The binder covered a surface of the target, a polyketide cyclase from Microbacteriaceae, made up of a largely nonpolar helix face, the edge of a neighboring β-sheet and a helical region near the C-terminus. All structures and effects reported here came from prediction of the complex, not from experiment.

Target sequence: MMPNETSFERLSEIQNEILSFSMEQVGDKVDKFYVQGRITDDSYGNVTSVEGNVRTVIVGGRVLDVSAVLDDTGFYENVAFVRPRITELHDILRTVQGKSPVRFRWAMDTKAGTAESDWTYYDDLSAEEKKDDFWLFSKGDNAWTAQLEAELAGE

Starting binder sequence: KIKVKVSFDDLDDVLVSDNIEATAKWNPEYGMLLIRVRIGGLRFKALFSEDGELVSSSSSDPNFAAAFGKYNDDDEVEFRLRSADSEELADLLA

Structure prediction before any mutation:
Amino acid sequence: MMPNETSFERLSEIQNEILSFSMEQVGDKVDKFYVQGRITDDSYGNVTSVEGNVRTVIVGGRVLDVSAVLDDTGFYENVAFVRPRITELHDILRTVQGKSPVRFRWAMDTKAGTAESDWTYYDDLSAEEKKDDFWLFSKGDNAWTAQLEAELAGE
Amino acid sequence: KIKVKVSFDDLDDVLVSDNIEATAKWNPEYGMLLIRVRIGGLRFKALFSEDGELVSSSSSDPNFAAAFGKYNDDDEVEFRLRSADSEELADLLA
Repeated sequence: MMPNETSFERLSEIQNEILSFSMEQVGDKVDKFYVQGRITDDSYGNVTSVEGNVRTVIVGGRVLDVSAVLDDTGFYENVAFVRPRITELHDILRTVQGKSPVRFRWAMDTKAGTAESDWTYYDDLSAEEKKDDFWLFSKGDNAWTAQLEAELAGE
Repeated sequence: KIKVKVSFDDLDDVLVSDNIEATAKWNPEYGMLLIRVRIGGLRFKALFSEDGELVSSSSSDPNFAAAFGKYNDDDEVEFRLRSADSEELADLLA
């Protein structure tokens, strides 16, 4: 049996665990939620920063922060559940394919019960995004949020 | 106890305590520090691990990019604010 088959099963399990936990927390309060984050490695391949949690939610056609539907305790619980699982996912992806994403956005449609995965690898980044880590994540998230708002307003 | 050092992309570095409201809330169960910052109508959140690393951040306004630096030995966190429009940033601080 090849290790990659077992590893890909574990990747799916991790994603489902994160989405299911997040669905239990906010699923009855939002139309859609996004699990968002990033992973940063040093030049030796060691993880130096992991961010991962539910952040963006859609409620009644509005793009909101998760704080609109989770108090601080719920947010701590989400971070504490999601972040270690993103670390495990990163380690698996590095082992089986030699790279892992630097940013991810996983969407859950709570009415349809369907999920979509958006993974961004370093080579997917624009030249501008590669120059400045501060703007890479903040500017990218702002543009993405503005796009979501524009799409919802067109509906 | 926790100081927020502010820097602005379009301005010289300035510590502006009068225009910035910041709170810190420690959660011992999860070993995390939640920082909330308000500048006028803008609200920002940052969550730090016990080691002082940024774990999560968010902003209430997609037109302003904000990030927090590390929580350091001097009980200080750096808050960096950038805007696509320098005039909006100047108006926010006026």

Initially, binder Y30, M32, L34 and L47 lay against the target helix bearing F75, Y76, V79 and A80, flanked by salt bridges to target D65 and D72. The binder's fifth strand ran beside target N53 and R55. Each mutant was made from, and compared with, the best design so far, called the template. All replacements were in the binder.

## Mutant 1: D61→K + N63→S + A65→K

Loop residue D61 grazed target N142, N63 had no stable partner, and A65, in the sixth strand, rested on target S138. The mutant ranked lower than the template. It could not be placed reliably on the target, so its contacts were unknown. A long, charged lysine may have fitted poorly in the space of an alanine.

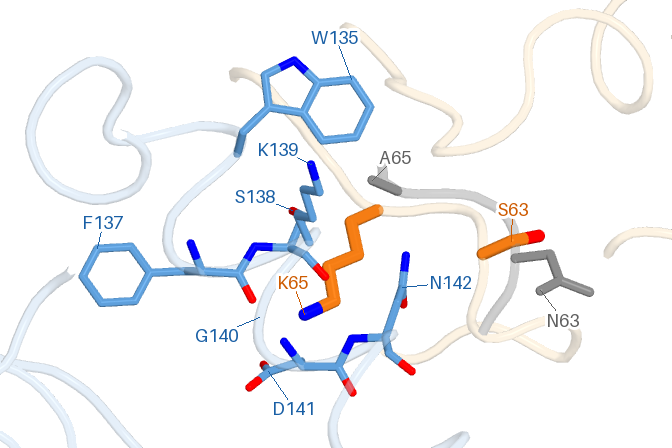
A65→K and N63→S superimposed on the template near target S138, K139 and N142, with old side chains in gray, new ones in orange and target residues in blue. Throughout, dashed lines are the polar contacts of just the one model drawn; only those that persist from model to model count as bonds in the text.

## Mutant 2: E50→A + V55→A + P62→V + R82→E

E50 had no lasting target contact, while V55, in the fifth strand, packed against target V79 and R83. P62 hydrogen-bonded through its backbone to target N142, and R82 paired with target D132. The ranking was essentially unchanged, and the template was kept. A55 gained a backbone hydrogen bond with target G52 and V62 reached target V63, L64 and D65, but E82 lost the salt bridge. Gains and losses may have cancelled.

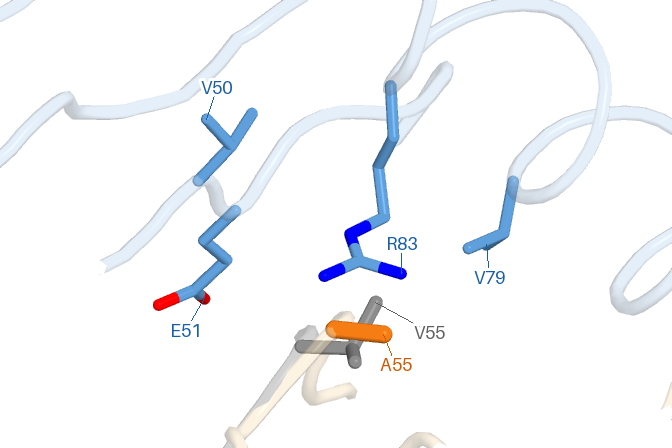
V55→A beside target V50, E51, V79 and R83.

## Mutant 3: S7→D + A65→K

S7, in the first strand, did not engage the target, whereas A65 touched target S138. The calculation disfavored this pair, and no dependable pose emerged. Having appeared in the first mutant too, K65 was the likelier cause, though it was never tested alone.

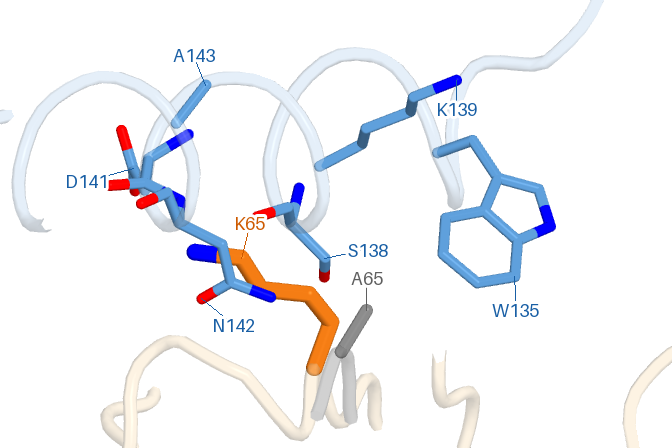
A65→K superimposed on the template near target W135, S138 and N142.

## Mutant 4: N27→S + V55→A + S60→N

N27, in the second strand, lay on target Y76, V55 met target V79 and R83, and loop residue S60 had no partner. These replacements were predicted to boost binding, and the mutant became the template. S27 still touched target Y76, and N60 remained free. A55 again bonded backbone to backbone with target G52, and binder L54 now met target E51. A smaller side chain may have let the strand edges approach, although the second mutant showed that A55 did not guarantee a gain.

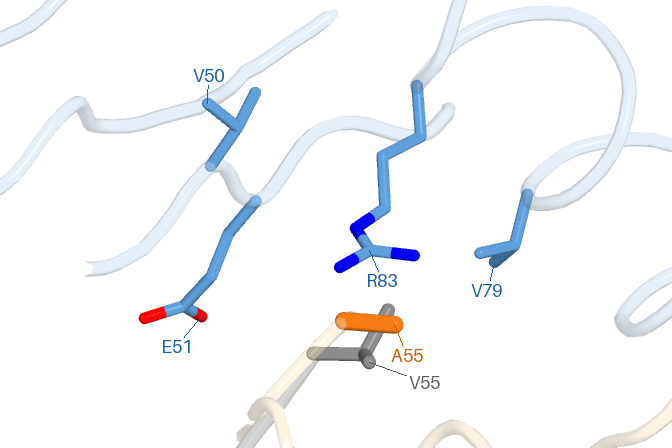
V55→A with target V50, E51, V79 and R83.

## Mutant 5: K25→Q + R36→A + S56→R

The strand residues K25 and R36 each formed a salt bridge with target D72, and S56 hydrogen-bonded to target N53. This mutant ranked far lower and had no trustworthy pose. Removing positive charge around target D72 could have contributed, as could forcing an arginine against the sheet edge near target R55.

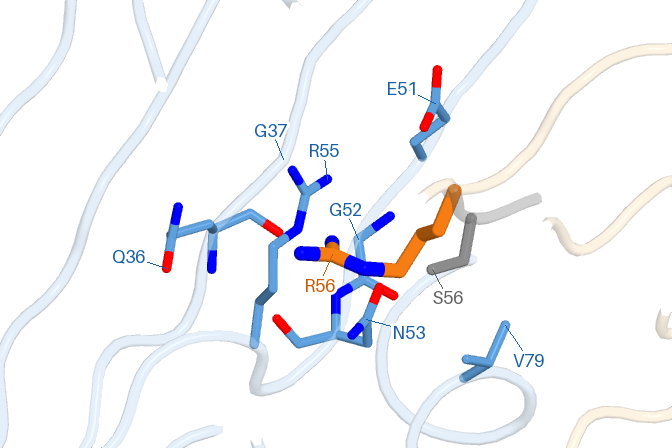
S56→R superimposed on the template near target E51, G52, N53 and R55.

## Mutant 6: Y30→I + R36→N + A65→R

Loop residue Y30 packed against target Y76 and E77 and hydrogen-bonded to the latter. R36 paired with target D72, and A65 now touched target F134. Binding was predicted to diminish. I30 kept the packing without the hydrogen bond, N36 lost its partner, and R65 paired with target E51 but came close to the like charge of target R38. The backbone bond to target G52 also disappeared. Any of these losses, or the repulsion, might have outweighed the new pairing.

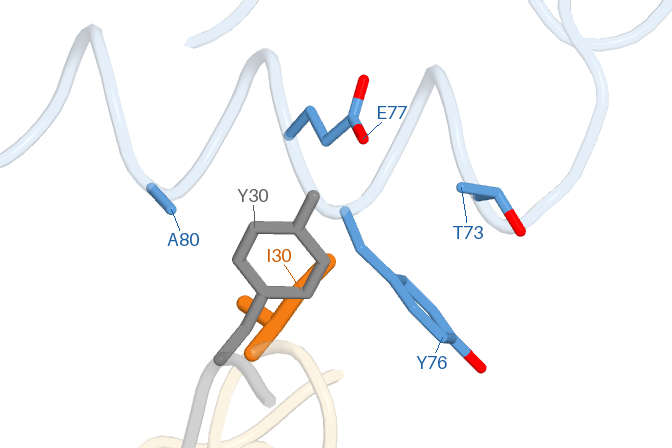
Y30→I beside target Y76, E77 and A80.

## Mutant 7: L47→A + L54→V + A55→Q

L47, in the fourth strand, sat against target F75, Y76 and V79. L54 touched target E51, and A55 bonded to target G52. The calculation strongly disfavored the combination and left its position uncertain. Alanine probably left a gap in the hydrophobic patch, while glutamine may have crowded the strand pairing.

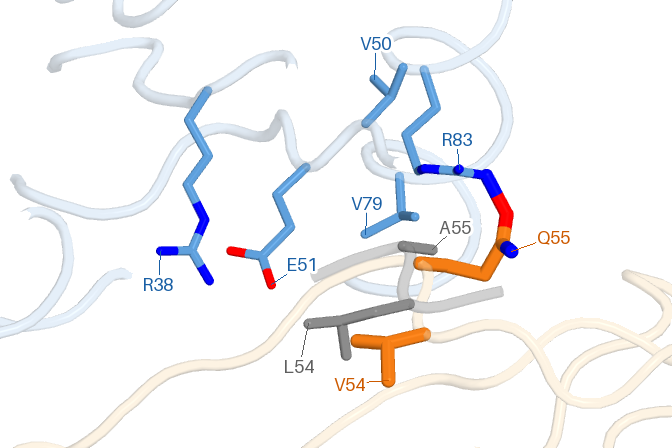
A55→Q and L54→V near target V50, E51, V79 and R83.

## Mutant 8: D9→N + S56→G + D61→K + N63→S

D9 had no steady partner, S56 hydrogen-bonded to target N53, and D61 and N63 only brushed target N142 and K139, respectively. The mutant ranked higher, and all four replacements were carried forward. The binder shifted, with S57 now hydrogen-bonding to the target at N53 and R55, and S63 to target N142. Binder K45 exchanged target D65 for D72. G56 made only glancing contacts, so losing its side chain may have allowed closer strand pairing. The presence of K61 and S63 here added to the suspicion of K65 in the first mutant.

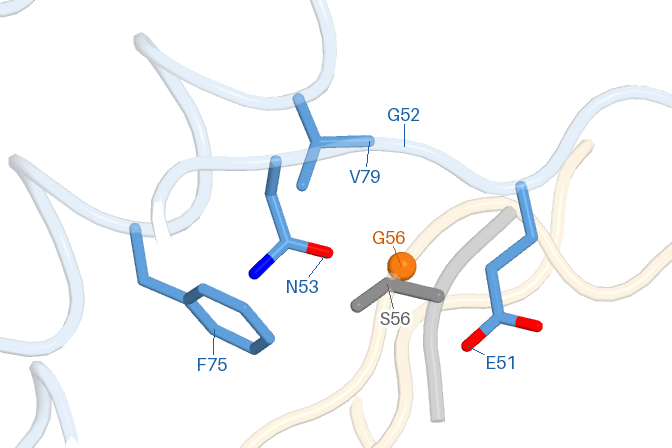
S56→G among target E51, G52, N53, F75 and V79.

## Mutant 9: L54→W + A55→G

L54 lay against target E51, while A55 bonded to target G52 and touched target R83. Together the replacements were predicted to diminish binding. W54 spread across target R38, E51 and F134, and G55 kept the backbone bond but lost target R83. The wider tryptophan contact may not have compensated for the missing methyl group and a more flexible backbone.

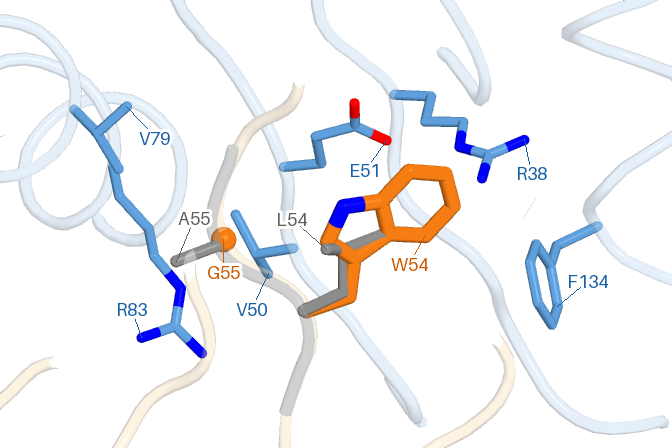
A55→G and L54→W near target R38, E51, R83 and F134.

## Mutant 10: Y30→V + S58→G + S63→Q + R80→L

Y30 contacted target Y76 and E77, and S58, in the fifth strand, hydrogen-bonded to target D65 and touched target F75. S63 bonded through its backbone to target N142, and R80 leaned on target F134. This set was disfavored by the calculation. Q63 and L80 preserved their contacts, but V30 lost target E77 and G58 scarcely reached the target. The loss of the tyrosine and serine hydroxyl bonds offered a plausible explanation.

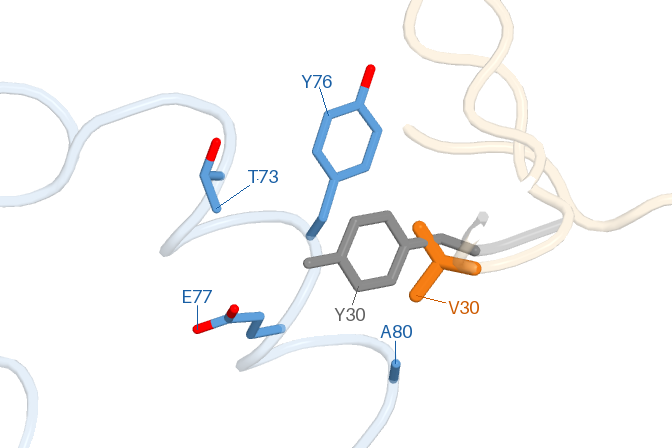
V30, from Y30→V, beside target Y76, E77 and A80.

## Mutant 11: L47→W + L54→K + S58→H

L47 occupied the patch formed by target F75, Y76 and V79, L54 met target E51, and S58 lay against target D65 and F75. Predicted binding diminished sharply, and no reliable complex was obtained. The rings introduced at 47 and 58 may have been too large for these sites, though the effect of K54 could not be separated from theirs.

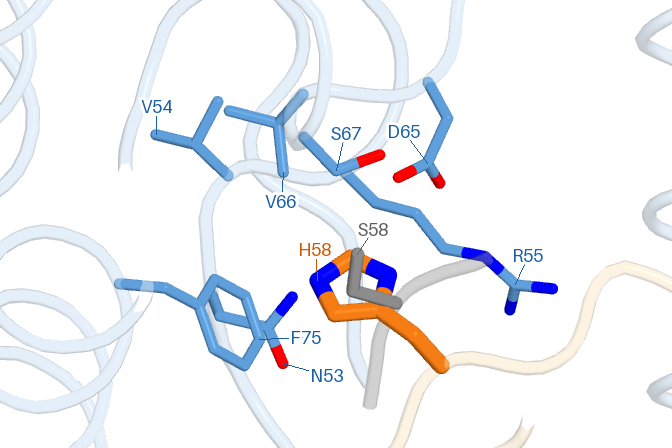
S58→H near target R55, D65 and F75.

## Mutant 12: L34→D + A67→Q + F68→A

L34, in the third strand, packed against target F75 and Y76. In the sixth strand, A67 touched target F134 and F68 grazed target R38. The calculation favored this mutant, which became the template. D34 hydrogen-bonded to target Y76 but gave up F75, while Q67 and A68 made little or no contact. Binder P62 and S63 gained contacts with target T145, S138 and N142. A resettling of that loop may have helped, but the contacts gave no clear explanation.

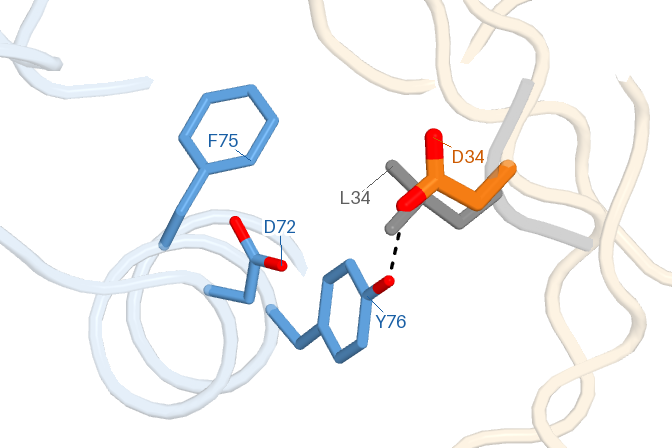
L34→D beside target D72, F75 and Y76.

## Mutant 13: L54→F + A55→K + R82→Y

L54 and A55 adjoined target E51 and G52, with A55 also touching target R83. R82, in the seventh strand, paired with target D132 and lay on target F134. The mutant ranked far below the template and could not be positioned with confidence. Like glutamine before it, lysine may have been too long for position 55, and it would also have brought positive charge near target R83. Tyrosine at 82 could not have kept the salt bridge.

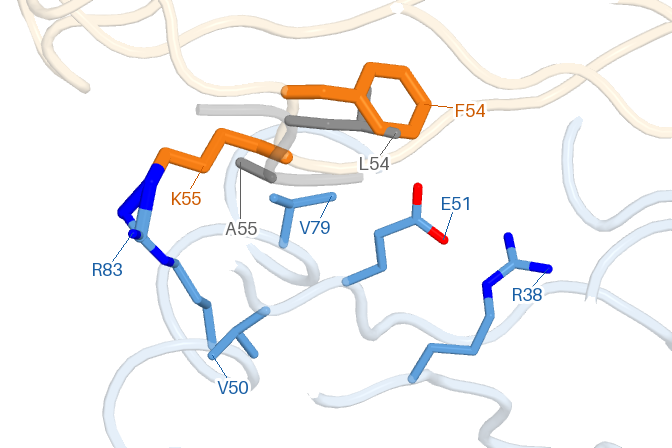
A55→K and L54→F near target E51, V79 and R83.

## Mutant 14: D34→L + N72→T

D34 hydrogen-bonded to target Y76, and N72, in the sixth strand, had no stable target contact. The pair was predicted to boost binding and was retained. The restored leucine again covered target F75 and Y76, binder S27 regained target Y76, and T72 remained free. A nonpolar side chain probably suited these aromatic rings better, suggesting that the twelfth mutant had gained despite its aspartate. An indirect effect of T72 could not be excluded.

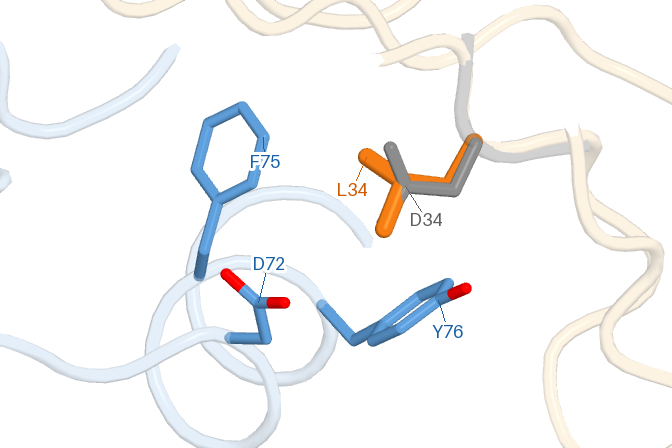
D34→L beside target D72, F75 and Y76.

## Mutant 15: S7→D + V16→P + K45→M

Neither S7 nor loop residue V16 engaged the target, while K45, in the fourth strand, paired with target D72 and packed against target F75. This mutant ranked lower. M45 touched target S67 and F75 but formed no salt bridge, and binder S57 and S59 lost hydrogen bonds to target R55 and D65, respectively. The lysine's charge may have helped hold the sheet in place, though proline could also have disturbed the fold.

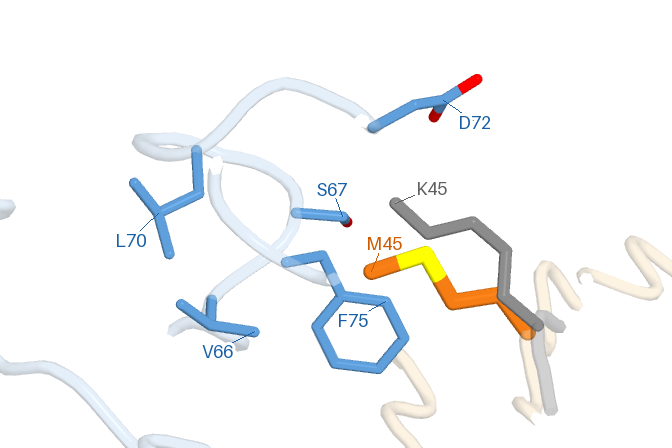
K45→M near target S67, D72 and F75.

## Mutant 16: M32→R + L34→P + L54→K

In the third strand, M32 packed against target V79 and A80, and L34 against target F75 and Y76. L54 touched target E51. The calculation heavily disfavored these replacements and yielded no credible pose. Arginine would have put a charge on a nonpolar surface, and proline, which lacks a backbone NH, may have disrupted the strand.

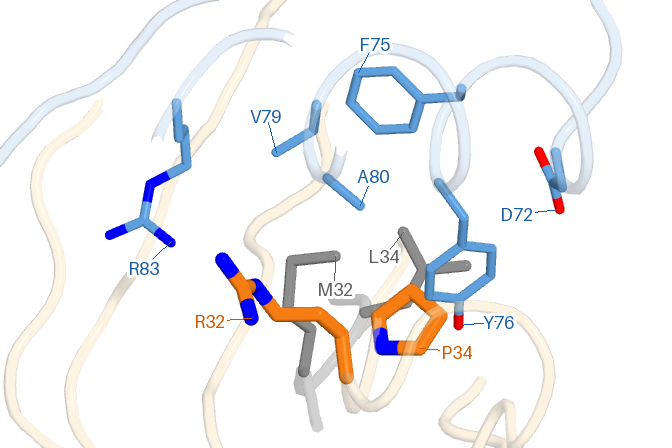
M32→R and L34→P superimposed on the template near target F75, Y76, V79 and A80.

## The resulting design

The fourteenth mutant was the best overall, ranking far higher than the starting binder, with a confidently predicted interface. It carried D9→N + N27→S + V55→A + S56→G + S60→N + D61→K + N63→S + A67→Q + F68→A + N72→T.

Final binder sequence: KIKVKVSFNDLDDVLVSDNIEATAKWSPEYGMLLIRVRIGGLRFKALFSEDGELAGSSSNKPSFAAQAGKYTDDDEVEFRLRSADSEELADLLA

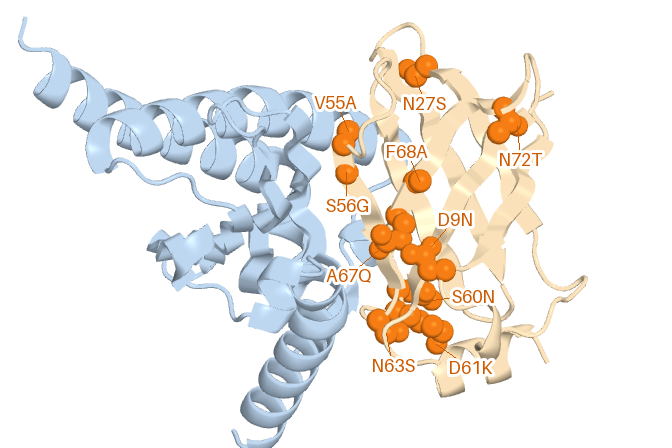
The final complex, with the target in pale blue, the binder in pale orange and side chains that differ from the start as orange spheres.

Because replacements were always combined, preferences at single positions remained inferences. The predictions favored nonpolar side chains of moderate size at binder positions 32, 34 and 47 over target F75, Y76, V79 and A80, bordered by tyrosine at 30. They also favored positive residues at 36 and 45 facing target D72, and arginine at 82 facing target D132. Along the target's sheet edge, the preferred binder had leucine at 54, alanine at 55, glycine at 56 and serines at 57 to 59, allowing hydrogen bonds to target E51, G52, N53, R55 and D65.

The changes to avoid, by the same predictions, were long side chains at binder positions 55 and 56, rings at 58, a much smaller or larger residue at 47, arginine at 32, proline at 34, long basic residues at 65, and loss of positive charge around target D72.